The target is a cystatin-2-like protein from Myliobatiformes, possibly a single domain of it: MDRVLVLVVLLGAAAAAAEEERPPFLLGGLSPVPTDDPEVVNAIRVAEENFNRRSNDVSYTAVYNVTSAQIQVVEGLMYHLNLELRTTVCRKNEPDLRNCPFHQDPQHAKRMTCRFKVWYRPWVGPMEVNESQCTGVLK

The starting binder is a nanobody (VHH): QVQLQESGGGLVQPGGSLRLSCAASGSVSGIYKVGWYRQPPGKQREWVATIYDDGSTKYADSVKGRFAISRDNAKNTVYLQMNDLKPEDTAVYYCNAIGRVWSSWGQGTQVTVSS

Modelled complex:
């Protein structure tokens, strides 16, 4: 299959271009997906776990906000997540990290904006992070 | 390519029931899951219910016990039975089917719950 260039149309000025939107059944297209969808919720958890596994920080970092979620059908599902992550008061090696408070003082908390691609082929196995990029620091 | 068509929407009083249908046509083999989503007036699209290829189901908390998703493989149709409807269930309802290398959305069907 030839390389398909994905034309990303930003919101706002793209309202008129929505009439040319490709139907969701076209391969390689990005479409918004509700962030409460259960597989999106799981993809966010997988991204958070991946970040902490790769980070050198002793503090656990949790997702603070889900800025956007998009789905792309390739072979399987590619979840494109834009996330805000912030450090918590917990250490990574604590036995229960589900309810860790974020730092109250923003001067001591690290804040990142991260983009993840989470790939899921249900016939192969669990979700896996295909790509991640984080920018932004602190405060 | 798989095409989806929703039907069964309409105007209903609070406490009433509707049954939505999502009929699939085209190359329908290999469906992994079918989901129902809704977009209330002025709000973002939200997830409602999903049925998977193994027959398992999941529901949003706001609809548990009132809505039931099911399928008829002979007709390639997924249903959403909606009981005890409330004004907050007013939305355009969309179905989405996901296969290994494809995804398809229906065009939506309006559900209005009003006295």
């Amino acid at each position: 299959m030839d390389r398909v260039l994905v034309l990303v149309v930003l919101l706002g000025a793209a309202a008129a271009a929505a009439e040319e939107e490709r139907p969701p059944f076209l391969l390689g297209g990005l479409s918004p997906v509700p962030t409460d969808d259960p597989e999106v919720v799981n993809a966010i958890r997988v991204a958070e776990e991946n970040f902490n596994r790769r980070s050198n920080d002793v503090s656990y970092t949790a997702v603070y906000n889900v800025t956007s979620a998009q789905i792309q059908v390739v072979e399987g599902l590619m979840y494109h997540l834009n996330l805000e992550l912030r450090t918590t008061v917990c250490r990574k090696n604590e036995p229960d990290l589900r309810n860790c408070p974020f730092h109250q003082d923003p001067q001591h908390a690290k804040r990142m904006t991260c983009r993840f691609k989470v790939w899921y082929r249900p016939w192969v196995g669990p979700m896996e992070v295909n790509e991640s990029q984080c920018t932004g620091v602190l405060k | 390519q798989v095409q989806l068509q929703e039907s069964g929407g309409g105007l209903v009083q609070p406490g009433g029931s509707l049954r939505l249908s999502c009929a699939a046509s085209g190359s329908v083999s290999g469906i992994y899951k079918v989901g129902w989503y809704r977009q209330p007036p002025g709000k973002q699209r939200e997830w409602v219910a999903t049925i998977y290829d193994d027959g398992s189901t999941k529901y949003a908390d706001s609809v548990k016990g009132r809505f039931a998703i099911s399928r008829d493989n002979a007709k390639n149709t997924v249903y959403l039975q909606m009981n005890d409807l409330k004004p907050e269930d007013t939305a355009v309802y969309y179905c989405n089917a996901i296969g290994r290398v494809w995804s398809s959305w229906g065009q939506g069907t309006q559900v209005t719950v009003s006295s």

All structures and outcomes here are computed predictions, untested in the laboratory. Residues are numbered sequentially along each chain, not by an antibody scheme.

The site on the target has an acidic side, where a loop carrying P34, D36 and D37 leads into helical P38 and E39. It also has a largely nonpolar side, with I71, V73, L77 and Y120 on strands and G76, P122 and W123 in loops.

The binder's framework covers much of the acidic side: Y37 and R45 lie against target P34, W47 and K58 meet P38, and Y37 and W47 hydrogen-bond to D37 and D36, respectively. In CDR1, K33 forms salt bridges with target D37 and E39, while Y32 spans E39 and P122. Y52 of CDR2 also touches E39. In CDR3, I98 rests on target L77, and R100 lies against W123 while pairing its backbone with that of G76. This nanobody is the initial baseline, and a mutation is carried forward only if predicted binding improves.

G99Q, in CDR3, gives a large predicted loss. The glycine only grazes target V73, yet with glutamine the binder has no reliable placement. Lost contacts do not explain this; the loop may need a backbone shape that glycine adopts easily.

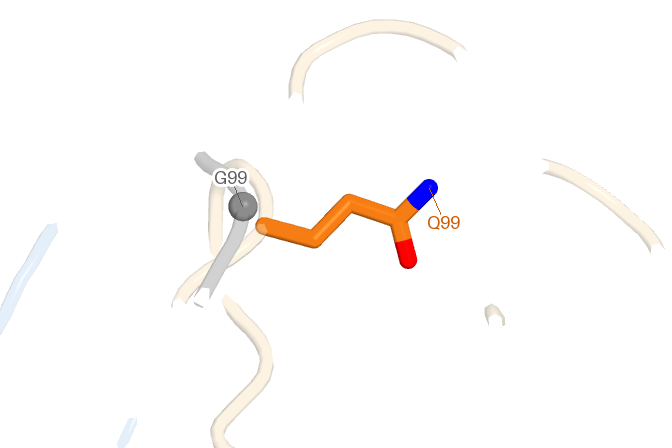
G99Q is laid onto the baseline pose, with the old side chain gray and the new one orange; target residues, blue in other close-ups, are too distant to be drawn. These views use one predicted model apiece and draw its polar contacts as dashes; only those that persist from model to model count as bonds in the text.

With I98Q, predicted affinity is much lower. The isoleucine in CDR3 sits against target L77, whereas the glutamine design yields no dependable complex. A polar amide is probably a poor partner for this leucine surface.

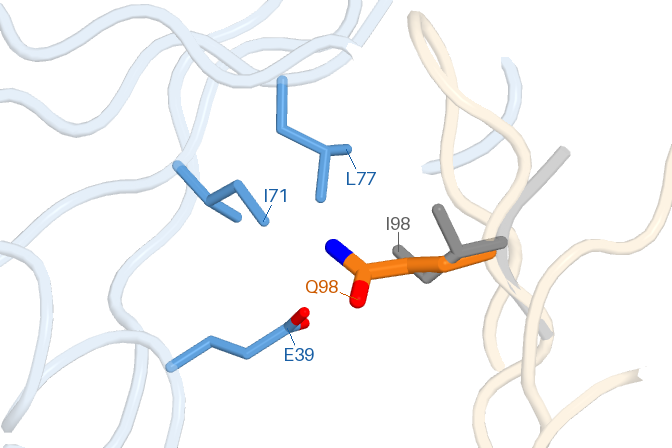
I98Q is overlaid on the baseline pose with target E39, I71 and L77.

Computed binding goes down sharply with G99V. The glycine's faint contact with target V73 gives way to an uncertain binding mode. Valine is smaller than glutamine and nonpolar, so polarity alone is unlikely to be the problem at this position.

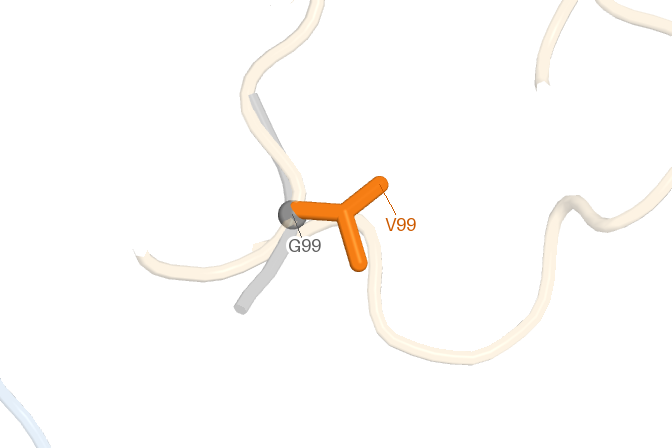
G99V is placed on the baseline pose, with no target residue near enough to draw.

S104Y, further along CDR3, produces a large predicted loss. The serine only brushes target F25, and although tyrosine could in principle stack with that ring, no trustworthy pose emerges. Its bulk may be hard to accommodate here.

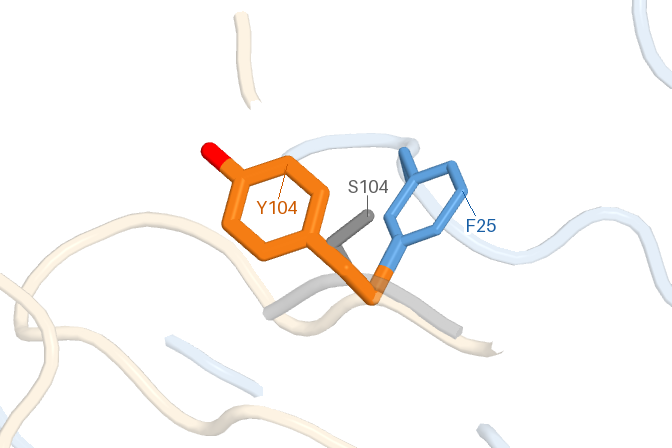
S104Y is shown with target F25.

S104K leaves predicted affinity about the same, and the baseline keeps serine. The marginal contact with target F25 is replaced by no consistent contact at all. A flexible lysine can presumably turn toward solvent more readily than a rigid ring.

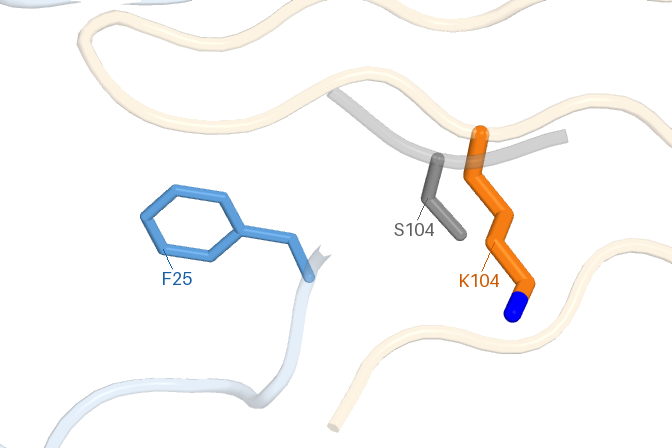
S104K is shown beside target F25.

For G99W, predicted affinity is far lower. Where glycine skims target V73, tryptophan leaves the complex poorly defined. Polar, branched and aromatic replacements now share this outcome, suggesting that CDR3 depends on the small size or backbone freedom of glycine.

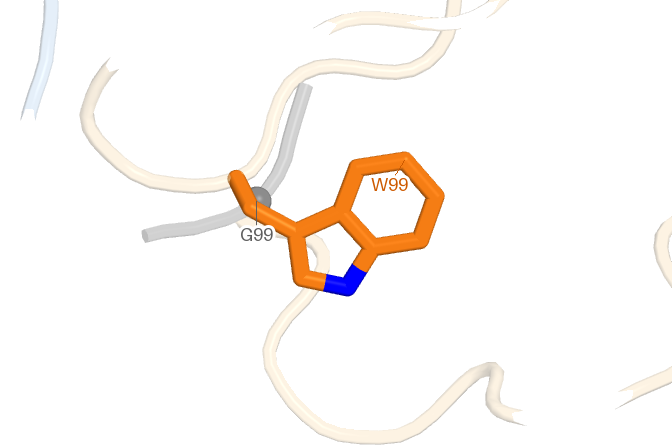
G99W is superimposed on the baseline pose, with no target residue within drawing range.

Y32L, in CDR1, brings a large predicted loss. Tyrosine hydrogen-bonds to target E39 and lies against both E39 and P122, while the leucine design cannot be placed with confidence. Leucine remains hydrophobic but lacks the hydroxyl and the flat ring, either of which might matter.

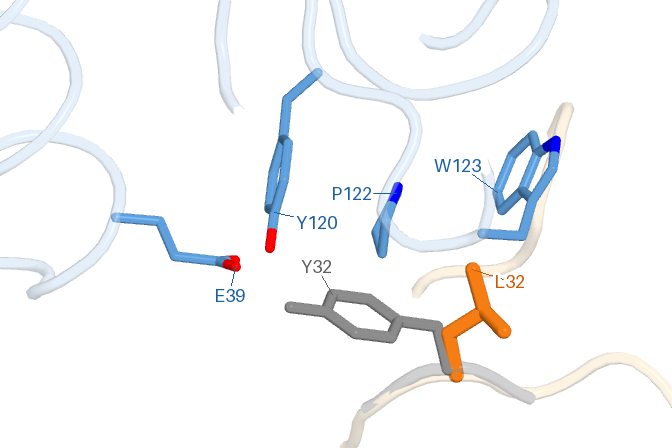
Y32L is laid onto the baseline pose with target E39, Y120, P122 and W123.

Y32V sends computed binding steeply down. No credible arrangement replaces the tyrosine's contacts with target E39 and P122. Valine is shorter still than leucine and probably cannot span the space between them.

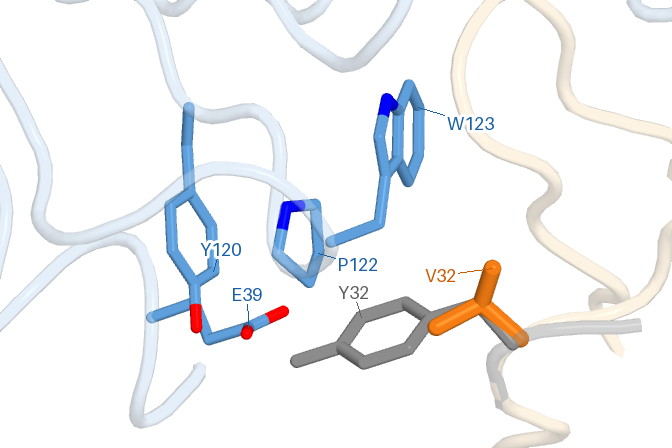
Y32V is overlaid on the baseline pose among target E39, Y120, P122 and W123.

Y32W gives a predicted gain and becomes the baseline. Tryptophan gives up the hydrogen bond to target E39, but keeps the packing against E39 and P122 and extends it to L77 and Y120. The hydroxyl is therefore dispensable. A broad aromatic face that reaches the nonpolar side of the site appears to matter more.

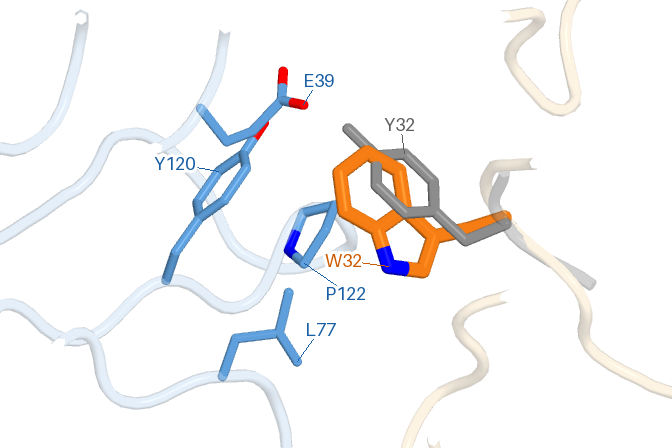
Y32W is shown with target E39, L77, Y120 and P122.

On the W32 baseline, S103G makes no appreciable difference to computed binding and is not retained. Serine and glycine at this CDR3 position both make only glancing contact with target F25 and V73, so the serine side chain seems to contribute little.

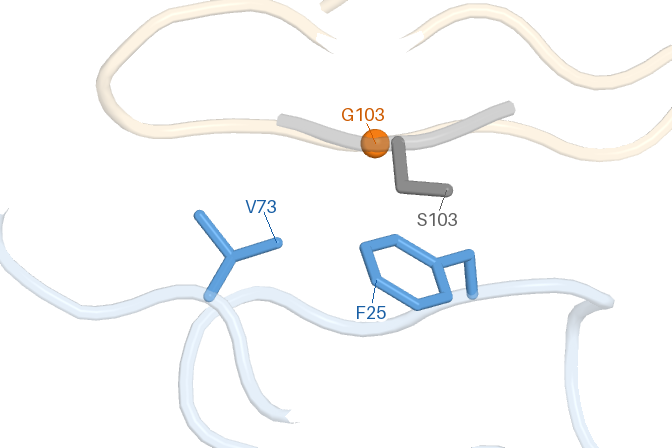
S103G appears with target F25 and V73.

Predicted affinity is higher with S103Y, which joins W32 in the baseline. Where serine hardly reaches the target, tyrosine settles against S31, I71 and V73. The likely benefit is that a larger side chain covers nonpolar strand surface that serine leaves open.

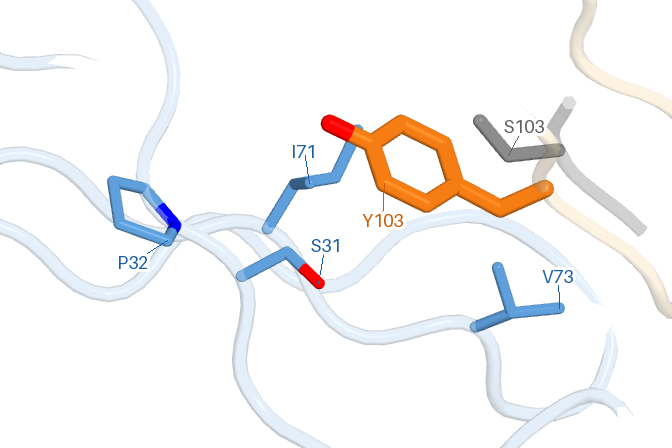
S103Y is shown with target S31, P32, I71 and V73.

Y52R, in CDR2, results in a predicted loss. In the baseline, tyrosine both lies against target E39 and hydrogen-bonds to it. Arginine forms a salt bridge instead, the binder shifts, and its W105 comes against target P34. Matching the charge is evidently not enough, perhaps because binder K33 already pairs with E39 and the ring's packing is worth more than another cation.

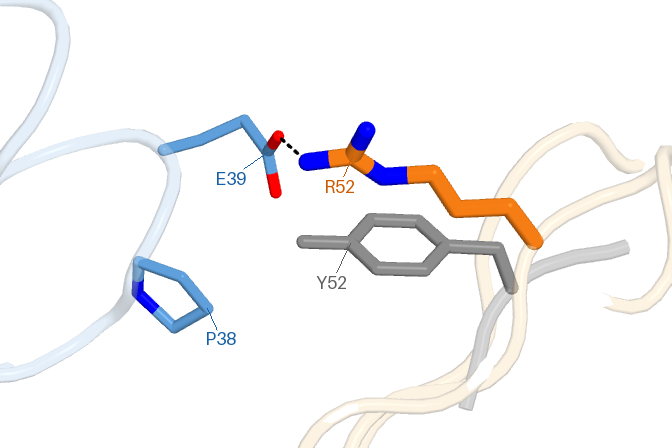
Y52R is shown beside target P38 and E39.

Computed binding goes down with W32H. Histidine keeps the contact with target P122 but loses those that tryptophan makes with E39, L77 and Y120. The smaller, more polar ring apparently covers too little of this surface.

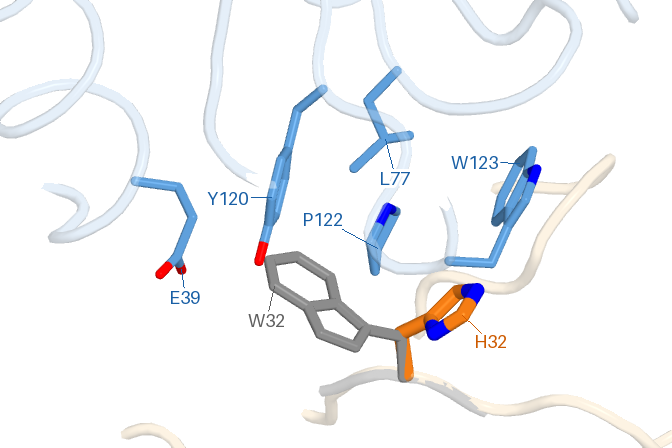
W32H appears with target E39, L77, Y120, P122 and W123.

I98M leaves predicted affinity essentially level, so isoleucine stays. Methionine preserves the contact with target L77 and also reaches I71 as the pose moves, without a net benefit. Taken with the glutamine design, this suggests that position 98 needs hydrophobic character more than one exact shape.

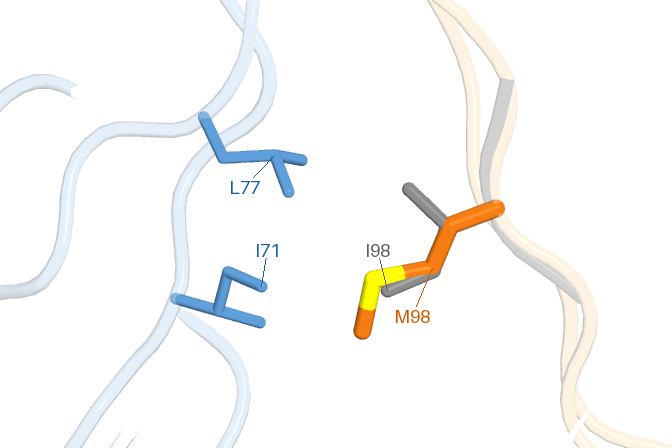
I98M is shown with target I71 and L77, the baseline binder laid onto the new pose.

With Y103E, predicted affinity is lower. Glutamate still touches target I71, but the tyrosine's contacts with S31 and V73 disappear and the binder changes position. Holding a carboxylate against a nonpolar strand probably carries a desolvation cost.

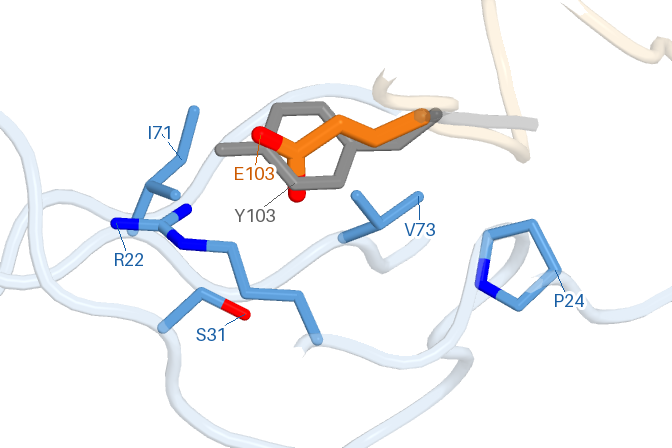
Y103E is shown with target R22, P24, S31, I71 and V73, the baseline binder superimposed on the new pose.

W32R causes a large predicted loss. Tryptophan lies across target E39, L77, Y120 and P122, whereas the arginine design has no well-defined binding mode. Arginine could in principle pair with E39, but its charged group is likely a poor match for the rest of this mostly nonpolar patch.

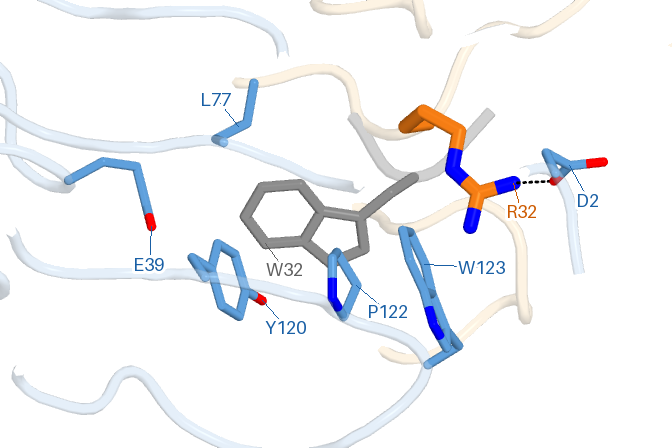
W32R is drawn with target D2, E39, L77, Y120, P122 and W123.

Computed binding goes up with Y103M, and methionine replaces tyrosine in the baseline. It keeps the contact with target I71 and gives up those with S31 and V73, while binder framework residue W105 gains a hydrogen bond to S31. A slim, flexible side chain may fit I71 while leaving room for that bond. Glutamate also touches I71, so methionine's nonpolar character probably matters too.

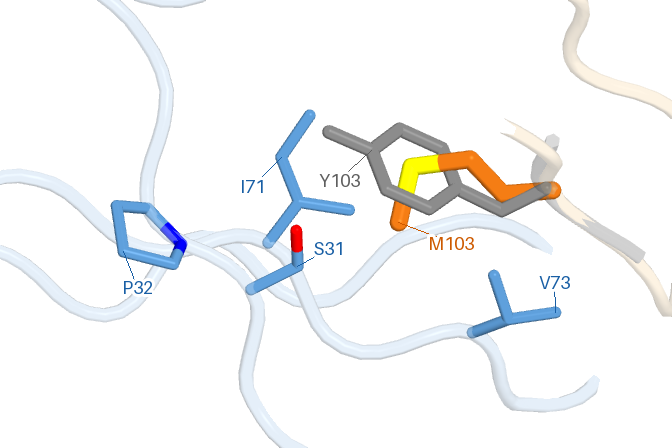
Y103M is shown with target S31, P32, I71 and V73.

V101T, in CDR3, yields neither a predicted gain nor a loss, and valine is kept. Valine lightly touches target V73 and V74, while the similarly shaped threonine rests against L27. The change of partners has little effect, consistent with a peripheral position.

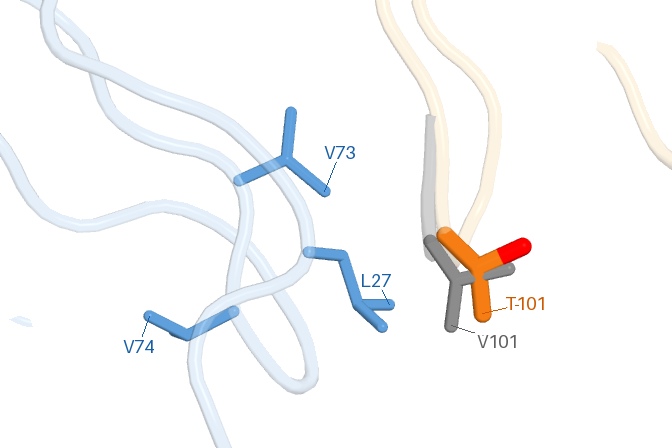
V101T appears with target L27, V73 and V74.

The best design is Y32W/S103M relative to the starting nanobody, with much higher predicted affinity and a confidently modelled interface: QVQLQESGGGLVQPGGSLRLSCAASGSVSGIWKVGWYRQPPGKQREWVATIYDDGSTKYADSVKGRFAISRDNAKNTVYLQMNDLKPEDTAVYYCNAIGRVWMSWGQGTQVTVSS

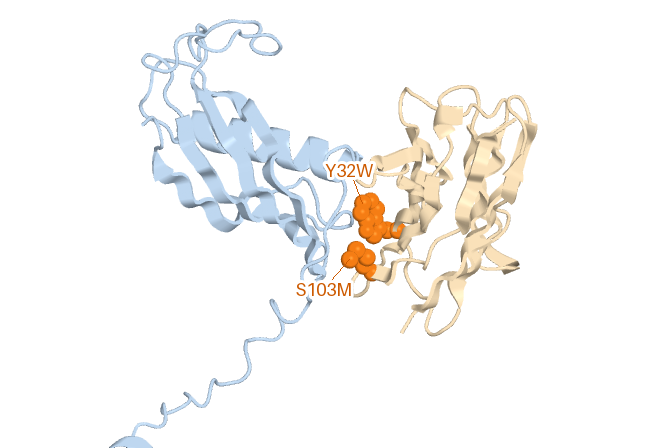
The whole complex is shown with the target pale blue, the binder pale orange and the Y32W/S103M side chains as orange spheres.

The predictions favor a binder that extends its cover of the target's nonpolar side while preserving its contacts on the acidic side. Binder position 32 does best with a large aromatic residue, tryptophan, lying across target E39, L77, Y120 and P122. Position 103 benefits from an uncharged side chain long enough to reach target I71, with methionine ahead of tyrosine and accompanied by a hydrogen bond from binder W105 to target S31. Position 98 suits isoleucine or methionine against target L77, position 52 prefers tyrosine to arginine at E39, and position 99 favors glycine despite making almost no contact. Binder K33, Y37, R45, W47 and K58 hold the acidic side and R100 meets target G76 and W123, although their individual contributions are untested.

The predictions argue against replacing binder G99, placing a smaller aliphatic residue, histidine or arginine at 32, or introducing glutamine at 98, glutamate at 103 or tyrosine at 104. Lysine at 104 and threonine at 101 are tolerated without benefit. Although the site is partly acidic, none of the added positive charges improves computed binding, and the predicted gains come from fitting hydrophobic side chains to the surface around target I71, L77 and Y120.